Side-chain replacements in a minibinder against a mycobacterial HRDC domain-containing protein

A tyrosine on a short helical stretch is the most distinctive residue of the site considered here, on the HRDC domain-containing protein of Mycobacterium interjectum. A proline and a valine lie close by, with charged residues on either side. The starting design is a helical minibinder of 68 residues. All structures and changes in binding described here come from computational prediction, and none is measured.

Target sequence: PQARADAAPAKSRRARGAATRCRICNNSLTTPAAIMLRRCETCAADIDEELLLRLKAWRLDVAKEQKVPAYVVFSDNTLIAIAELLPGDESALIAIPGIGARKLEQYGPDVLELVRAAR

Starting binder sequence: SKAELEAALEEAYRKMAEAEAEGKYDDPGLSEEEKTEKALADWRAILEEFARERGLDPEEFLKRIFSQ

Structure prediction before any mutation:
Amino acid sequence: PQARADAAPAKSRRARGAATRCRICNNSLTTPAAIMLRRCETCAADIDEELLLRLKAWRLDVAKEQKVPAYVVFSDNTLIAIAELLPGDESALIAIPGIGARKLEQYGPDVLELVRAAR
Amino acid sequence: SKAELEAALEEAYRKMAEAEAEGKYDDPGLSEEEKTEKALADWRAILEEFARERGLDPEEFLKRIFSQ
């Protein structure tokens, strides 16, 4: 393998968790939710709890209207991320795991209004 | 009865929230579509069991829920 030195090593040697550490305790982050939030799931966070409750109430209303489980609308982790990160526009919202283009189109206006009203 | 339908839905939403909090839908080996189908299947099973516990026909009970 005589070719093992020519292309890959310089870039990949930094991919292994070095860039993603908890902003609270500095431990390495391994789950997608923790990496997105830049914190351990167990560390204290500044979550807008009132907004989280309103997001959960909204999700339940939508779930009942669509006759689906609440998880199908958004997971709890997605709602927690919204209440923590307070996305103010579509660009910030789509960066949150669990919010793809389809959910952004379907739910984006409602979610952004809830965040705006909480401010 | 309307009260039974409402009680079943309330219990089903509560149980699904508990299952989610326990990590039942966090398996990274499942696609988002597979997680959705699992959640839908669990949802249906909870409602059917609610009906069975009360001597109701599960299929007719679900039809009433979805016909609202």

Replacements are always in the binder. Each variant is made from and compared with the reference, the best design up to that point, which is initially the starting design.

The first variant is Tyr13Met + Lys35Tyr. Tyr13, in the binder's first helix, rests against target Leu60, Ala63, Lys64 and Pro69 and hydrogen-bonds to the backbone of Ala63 and Val68; Lys35, in the second helix, lies against target Tyr71. Predicted affinity decreases sharply, and the binder can no longer be placed reliably. Methionine lacks both the ring and the hydroxyl of tyrosine, a plausible cause, although the added bulk at position 35 may contribute.

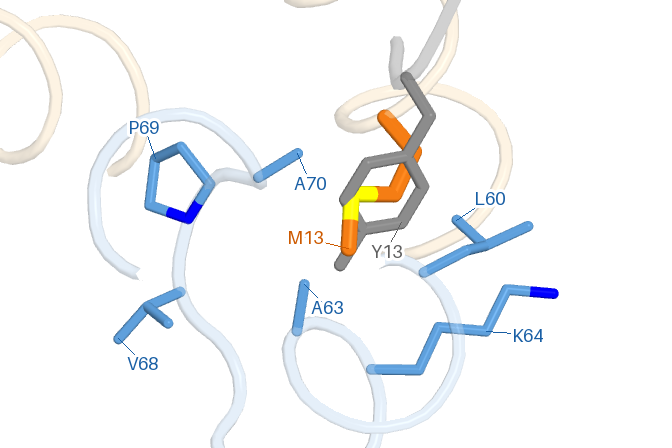
Tyr13Met near target Leu60, Ala63, Lys64 and Pro69, with the old side chain gray, the new one orange and target residues blue. Only one of the repeated predictions is pictured each time, with dashes for its possible hydrogen bonds; the text counts only contacts that most of the models share.

Glu10Asp + Glu20His + Glu32Arg alters three glutamates. In the first helix, Glu10 forms a salt bridge with target Lys64, while Glu20 forms one with target Arg59, touches Tyr71, Ser75 and Asp76, and hydrogen-bonds to the Asp76 backbone. Glu32, in the second helix, only grazes target Tyr71. The variant is predicted to bind far worse and has no dependable pose. Removing acids opposite a partly basic surface may be responsible, but the effects cannot be separated.

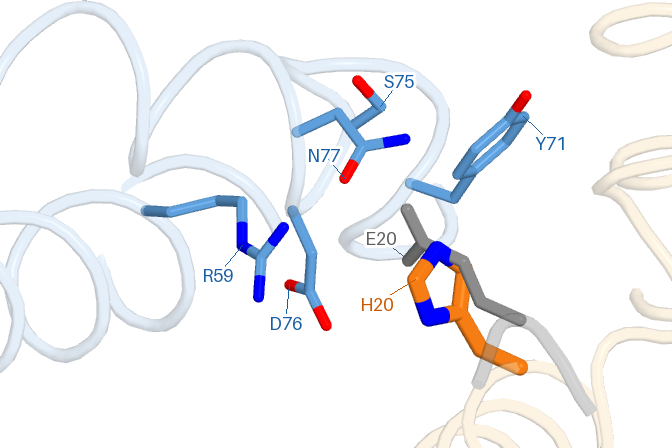
Glu20His beside target Arg59, Tyr71, Ser75 and Asp76.

Glu20Asp shortens the partner of target Arg59 by one methylene group and keeps its charge. Predicted affinity is much lower, and the arrangement of the complex becomes uncertain. The shorter acid may reach Arg59 and the Asp76 backbone poorly while still being repelled by the Asp76 side chain.

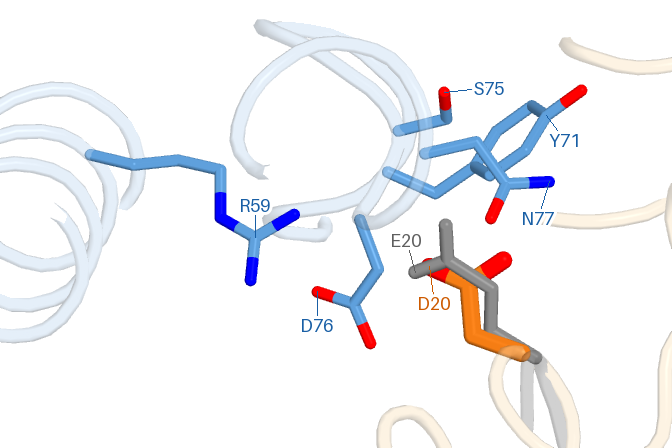
Glu20Asp overlaid on the reference pose, with target Arg59, Ser75 and Asp76.

Glu10Leu + Glu20Asp + Ala39Arg changes the partners of target Lys64 and Arg59, along with a second-helix alanine that skims target Pro69, Tyr71 and Val72. A large decrease in predicted affinity follows, with no reliable placement. Glu20Asp alone does as much, so little can be concluded about the other two replacements.

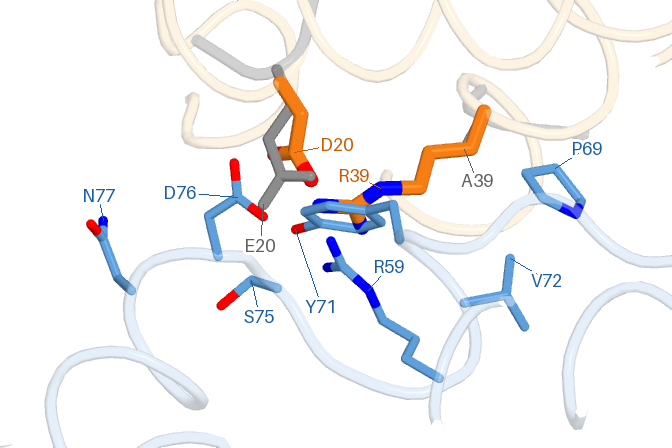
Glu20Asp and Ala39Arg overlaid on the reference pose, with target Arg59, Pro69, Tyr71 and Val72.

Ala41Ser adds a hydroxyl at a second-helix position that has no consistent contact with the target. Predicted affinity is essentially unchanged. The serine also stays out of the interface, which probably explains the result, and it is not carried forward.

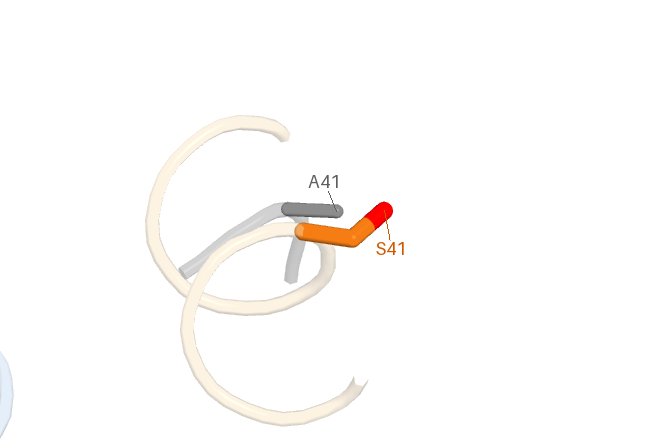
Ala41Ser, with no target residue near enough to be drawn.

Glu20Arg reverses the charge of the residue that pairs with target Arg59 and lies near target Asp76. This variant is predicted to bind much worse, without a well-defined pose. Although arginine could in principle pair with Asp76, its bulk and repulsion from Arg59 probably outweigh any such benefit.

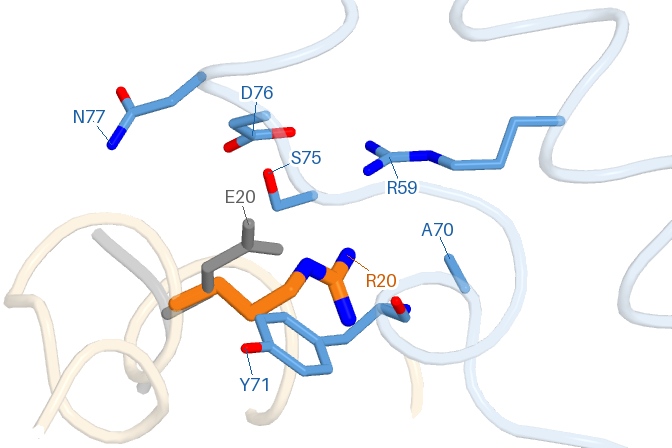
Glu20Arg overlaid on the reference pose, with target Arg59, Tyr71 and Asp76.

Tyr25Met + Glu32Phe + Lys35Arg changes the surroundings of target Tyr71. Tyr25, in a binder loop, contacts that residue and hydrogen-bonds to it through its own backbone; Lys35 lies against it and Glu32 brushes it. Predicted affinity is far lower, and no trustworthy complex emerges. The fit around the target ring may be disturbed, though no single replacement can be blamed.

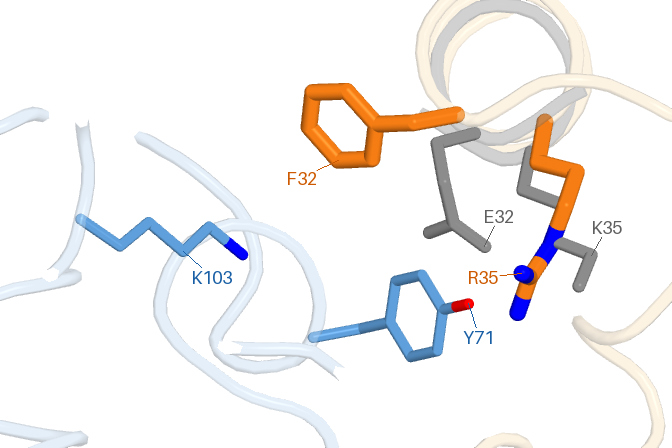
Glu32Phe and Lys35Arg overlaid on the reference pose, with target Tyr71 and Lys103.

Glu20Arg + Leu40Asp combines the charge reversal opposite target Arg59 with a change to a second-helix leucine that covers target Pro69 and Val72. Predicted affinity decreases steeply, leaving the binder's position unresolved. A carboxylate is generally costly against nonpolar side chains, but Glu20Arg already suffices for a loss of this kind.

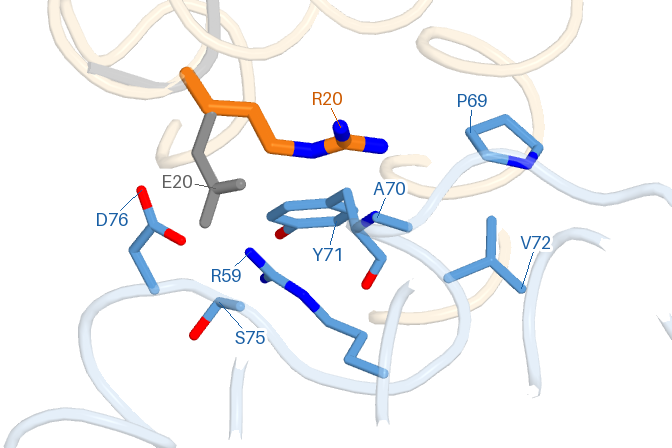
Glu20Arg overlaid on the reference pose, with target Arg59, Pro69, Val72 and Asp76.

Tyr13Phe + Glu20Gly + Phe66Met removes the hydroxyl that bonds to the target backbone, the side chain that pairs with target Arg59, and a third-helix ring that leans on target Lys67. The variant is predicted to bind worse, though by less than in the earlier losses. Phe13 still contacts target Leu60, Ala63 and Lys64 and adds Lys67 and Val68, but loses Pro69 and the hydrogen bonds. Gly20 and Met66 make no lasting contact; binder Leu9 now meets target Lys67, and binder Asp26 approaches the like-charged target Asp76. The Arg59 salt bridge is thus not indispensable for a defined pose, and the retained ring at position 13 may help to hold one.

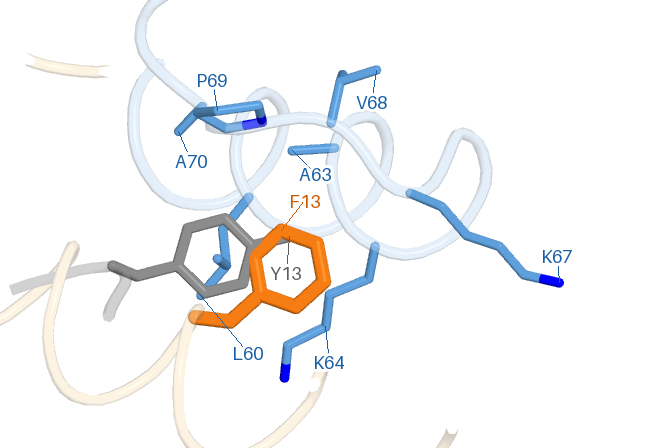
Tyr13Phe among target Leu60, Ala63, Lys64, Lys67 and Val68.

Glu20Gln + Tyr25Asn + Leu40Met neutralizes the partner of target Arg59, removes the loop ring beside target Tyr71, and alters the residue over target Pro69 and Val72. Predicted affinity is much lower, with no credible pose from which to read contacts. A weaker charge interaction and lost aromatic packing could both play a part.

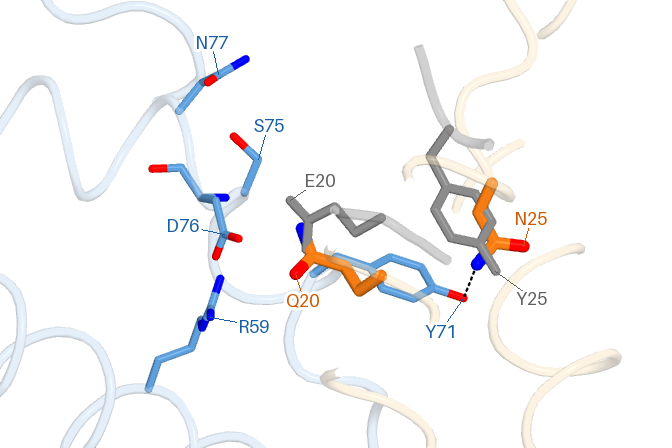
Glu20Gln and Tyr25Asn near target Arg59, Tyr71 and Asp76.

Glu10Asp + Met16Glu + Glu34Gln involves the partner of target Lys64, a first-helix methionine resting on target Pro69, and a second-helix residue outside the interface. Predicted affinity increases, and this variant becomes the reference. Asp10 keeps the salt bridge, Gln34 stays clear of the target, and binder Leu40 loses its contact with target Val72. Glu16 still touches target Pro69, adds Ala70, and hydrogen-bonds to the backbone of Ala70 and Tyr71. Backbone NH groups at the start of a helix lack their usual partners and suit a carboxylate, so this capping is the likeliest source of the gain, although the variant does not isolate it.

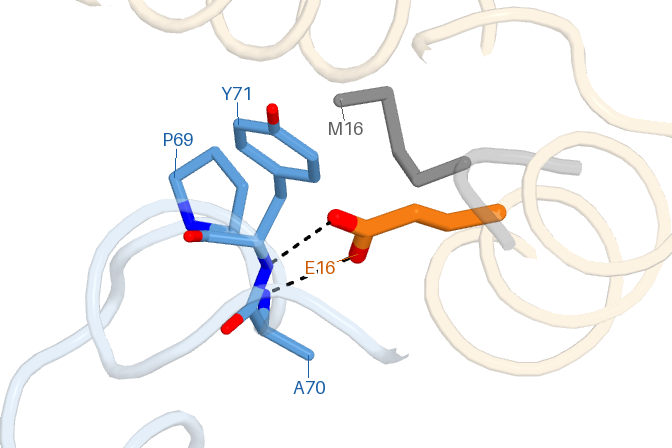
Met16Glu beside target Pro69, Ala70 and Tyr71.

Glu16Lys + Pro28Asp changes the glutamate bonded to the backbone of target Ala70 and Tyr71, together with a loop proline that has no regular target contact. The resulting design is predicted to bind far worse and cannot be positioned with confidence. Lysine cannot accept hydrogen bonds from those NH groups, which probably matters, though losing the proline may also loosen the loop.

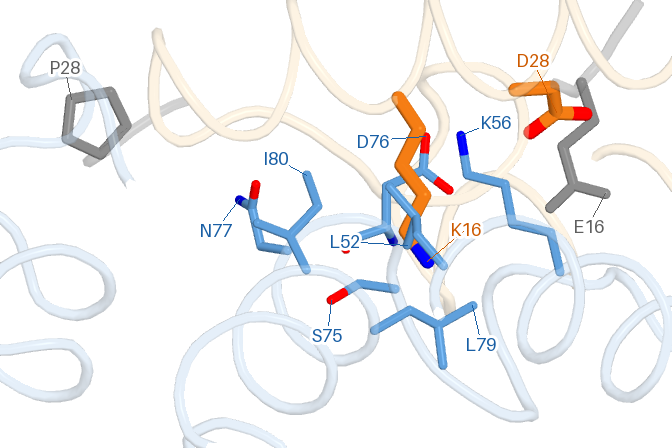
Glu16Lys and Pro28Asp overlaid on the reference pose, with target Lys56, Ser75, Asp76 and Asn77.

Glu16Val + Tyr25Trp + Ala39Asn replaces the same glutamate and two residues that, in the current reference, both sit against target Tyr71. Predicted affinity decreases greatly, and the pose is indeterminate. Valine offers no hydrogen-bond acceptor in its side chain, and the larger residues at positions 25 and 39 may crowd the target ring.

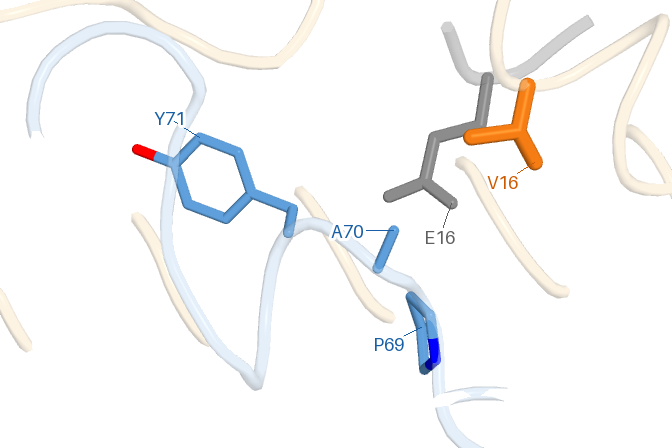
Glu16Val overlaid on the reference pose, with target Pro69, Ala70 and Tyr71.

Thr36Met lengthens a second-helix residue that only just reaches target Tyr71 and Val72. Predicted affinity is higher, and the replacement is carried into the reference. Met36 settles against both residues, while the binder's terminal Gln68 ceases to pack against target Lys67. The flexible, nonpolar side chain appears to fill space that threonine leaves open.

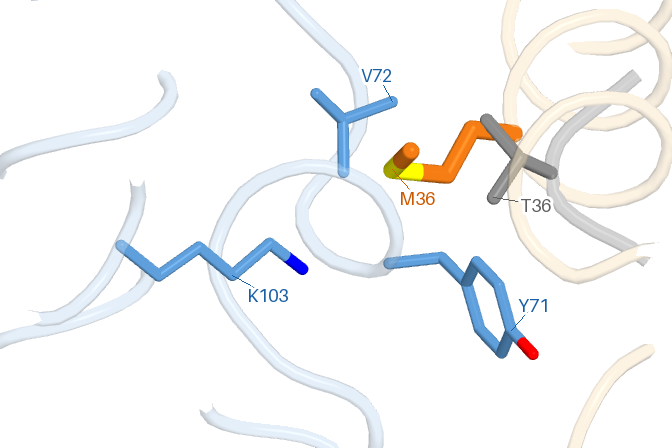
Thr36Met near target Tyr71, Val72 and Lys103.

Glu4Leu + Ile46Val alters positions in the first and second helices, neither in steady contact with the target. The variant is predicted to bind better and becomes the reference. Neither new residue engages the target, so the contacts do not explain the gain.

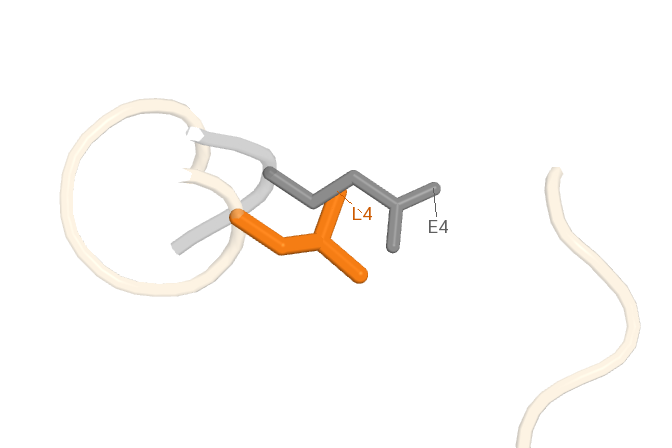
Glu4Leu, with no target residue close enough to appear.

Asp10Gly + Glu32Arg + Ala39Val affects the salt bridge to target Lys64, a hydrogen bond that Glu32 now makes to target Tyr71, and the alanine against that ring. Predicted affinity is far lower, and no settled pose is found. Lost polar contacts or crowding by valine could account for this, as could repulsion between binder Arg32 and nearby target Lys103.

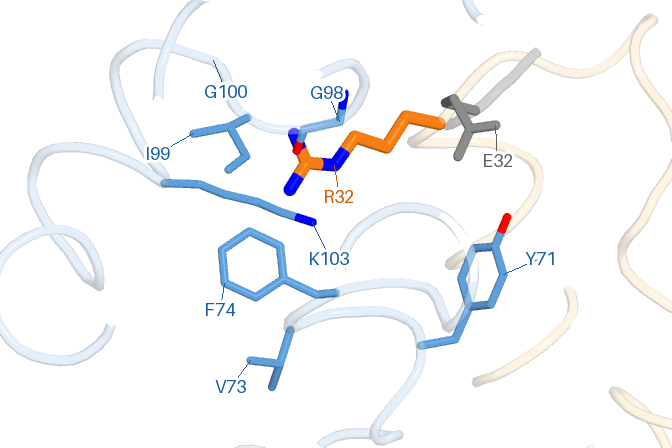
Glu32Arg overlaid on the reference pose, with target Tyr71, Phe74 and Lys103.

Glu16Phe puts an aromatic ring in place of the acid that touches target Pro69 and Ala70 and bonds to the Ala70 and Tyr71 backbone. Predicted affinity decreases sharply. Phe16 keeps only the Pro69 contact, and binder Met36 no longer lies against target Tyr71. As a single replacement, this is the clearest indication that nonpolar contact at position 16 cannot substitute for the backbone hydrogen bonds.

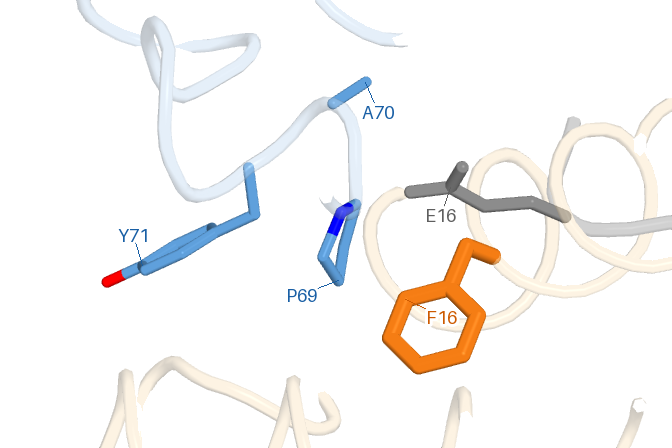
Glu16Phe beside target Pro69, Ala70 and Tyr71.

Glu16Asp + Glu20Leu + Met36Arg changes the helix-capping acid, the partner of target Arg59, and the methionine over target Tyr71 and Val72. This combination is predicted to bind much worse. Asp16 keeps the contact with target Pro69 and the backbone bond to Ala70, but not that to Tyr71; Leu20 touches only target Tyr71, and Arg36 only target Val72. Elsewhere, binder Asp10 loses its salt bridge, Tyr13 leaves target Pro69, and Ala39 shifts from target Tyr71 to Pro69. The binder seems to sit differently, with no one replacement demonstrably responsible, and the reference stands.

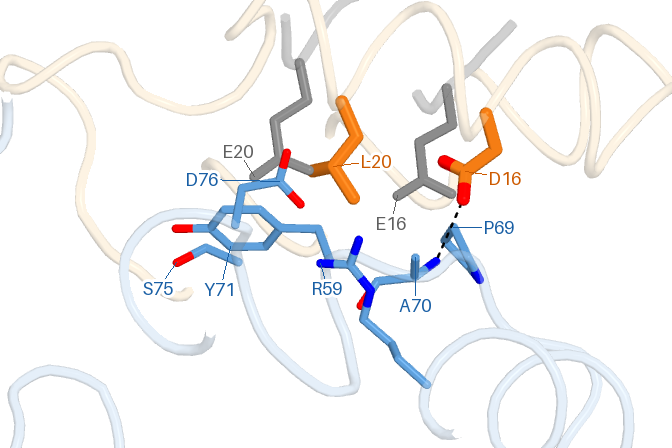
Glu20Leu and Glu16Asp near target Arg59, Pro69, Ala70, Tyr71 and Asp76.

The best design overall carries Glu4Leu + Glu10Asp + Met16Glu + Glu34Gln + Thr36Met + Ile46Val. Its predicted affinity is far higher than that of the starting design, and its interface is modelled with confidence.

Final binder sequence: SKALLEAALDEAYRKEAEAEAEGKYDDPGLSEEQKMEKALADWRAVLEEFARERGLDPEEFLKRIFSQ

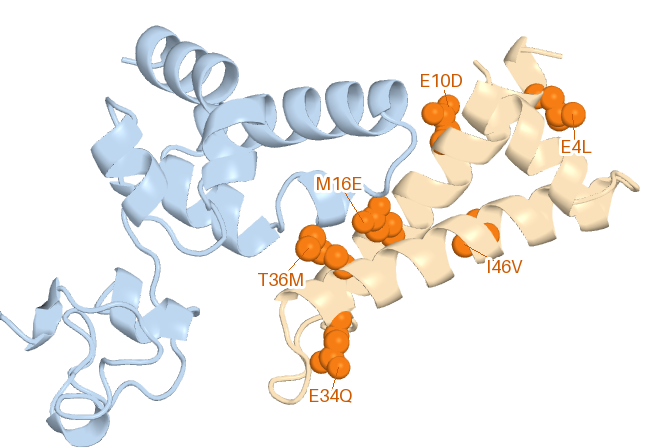
The whole final complex, with the target pale blue, the binder pale orange and side chains that differ from the start as orange spheres.

The predictions favor a binder whose first helix both covers the target and hydrogen-bonds to its backbone. They point to tyrosine at position 13, bonding to target Ala63 and Val68; glutamate at 16, capping target Ala70 and Tyr71; and glutamate at 20, reaching target Arg59 and the Asp76 backbone. Either acid at position 10 can pair with target Lys64. Around target Tyr71, methionine is preferred to threonine at position 36, joined by binder Tyr25, Glu32, Lys35 and the small Ala39, although these four are changed only in combination. Binder Leu40, Trp43 and Phe66 provide nonpolar cover along target Lys67 to Pro69, with their individual contributions untested.

The predictions disfavor shortening or reversing the charge of the acid at position 20 and trading the carboxylate at 16 for a nonpolar side chain. Less directly, they argue against a basic or shorter residue at 16, loss of the tyrosine at 13, and arginine or added bulk at positions 32, 35 and 39. Overall they favor acids long enough to reach the target's backbone, supported by close nonpolar packing on target Tyr71 and Val72.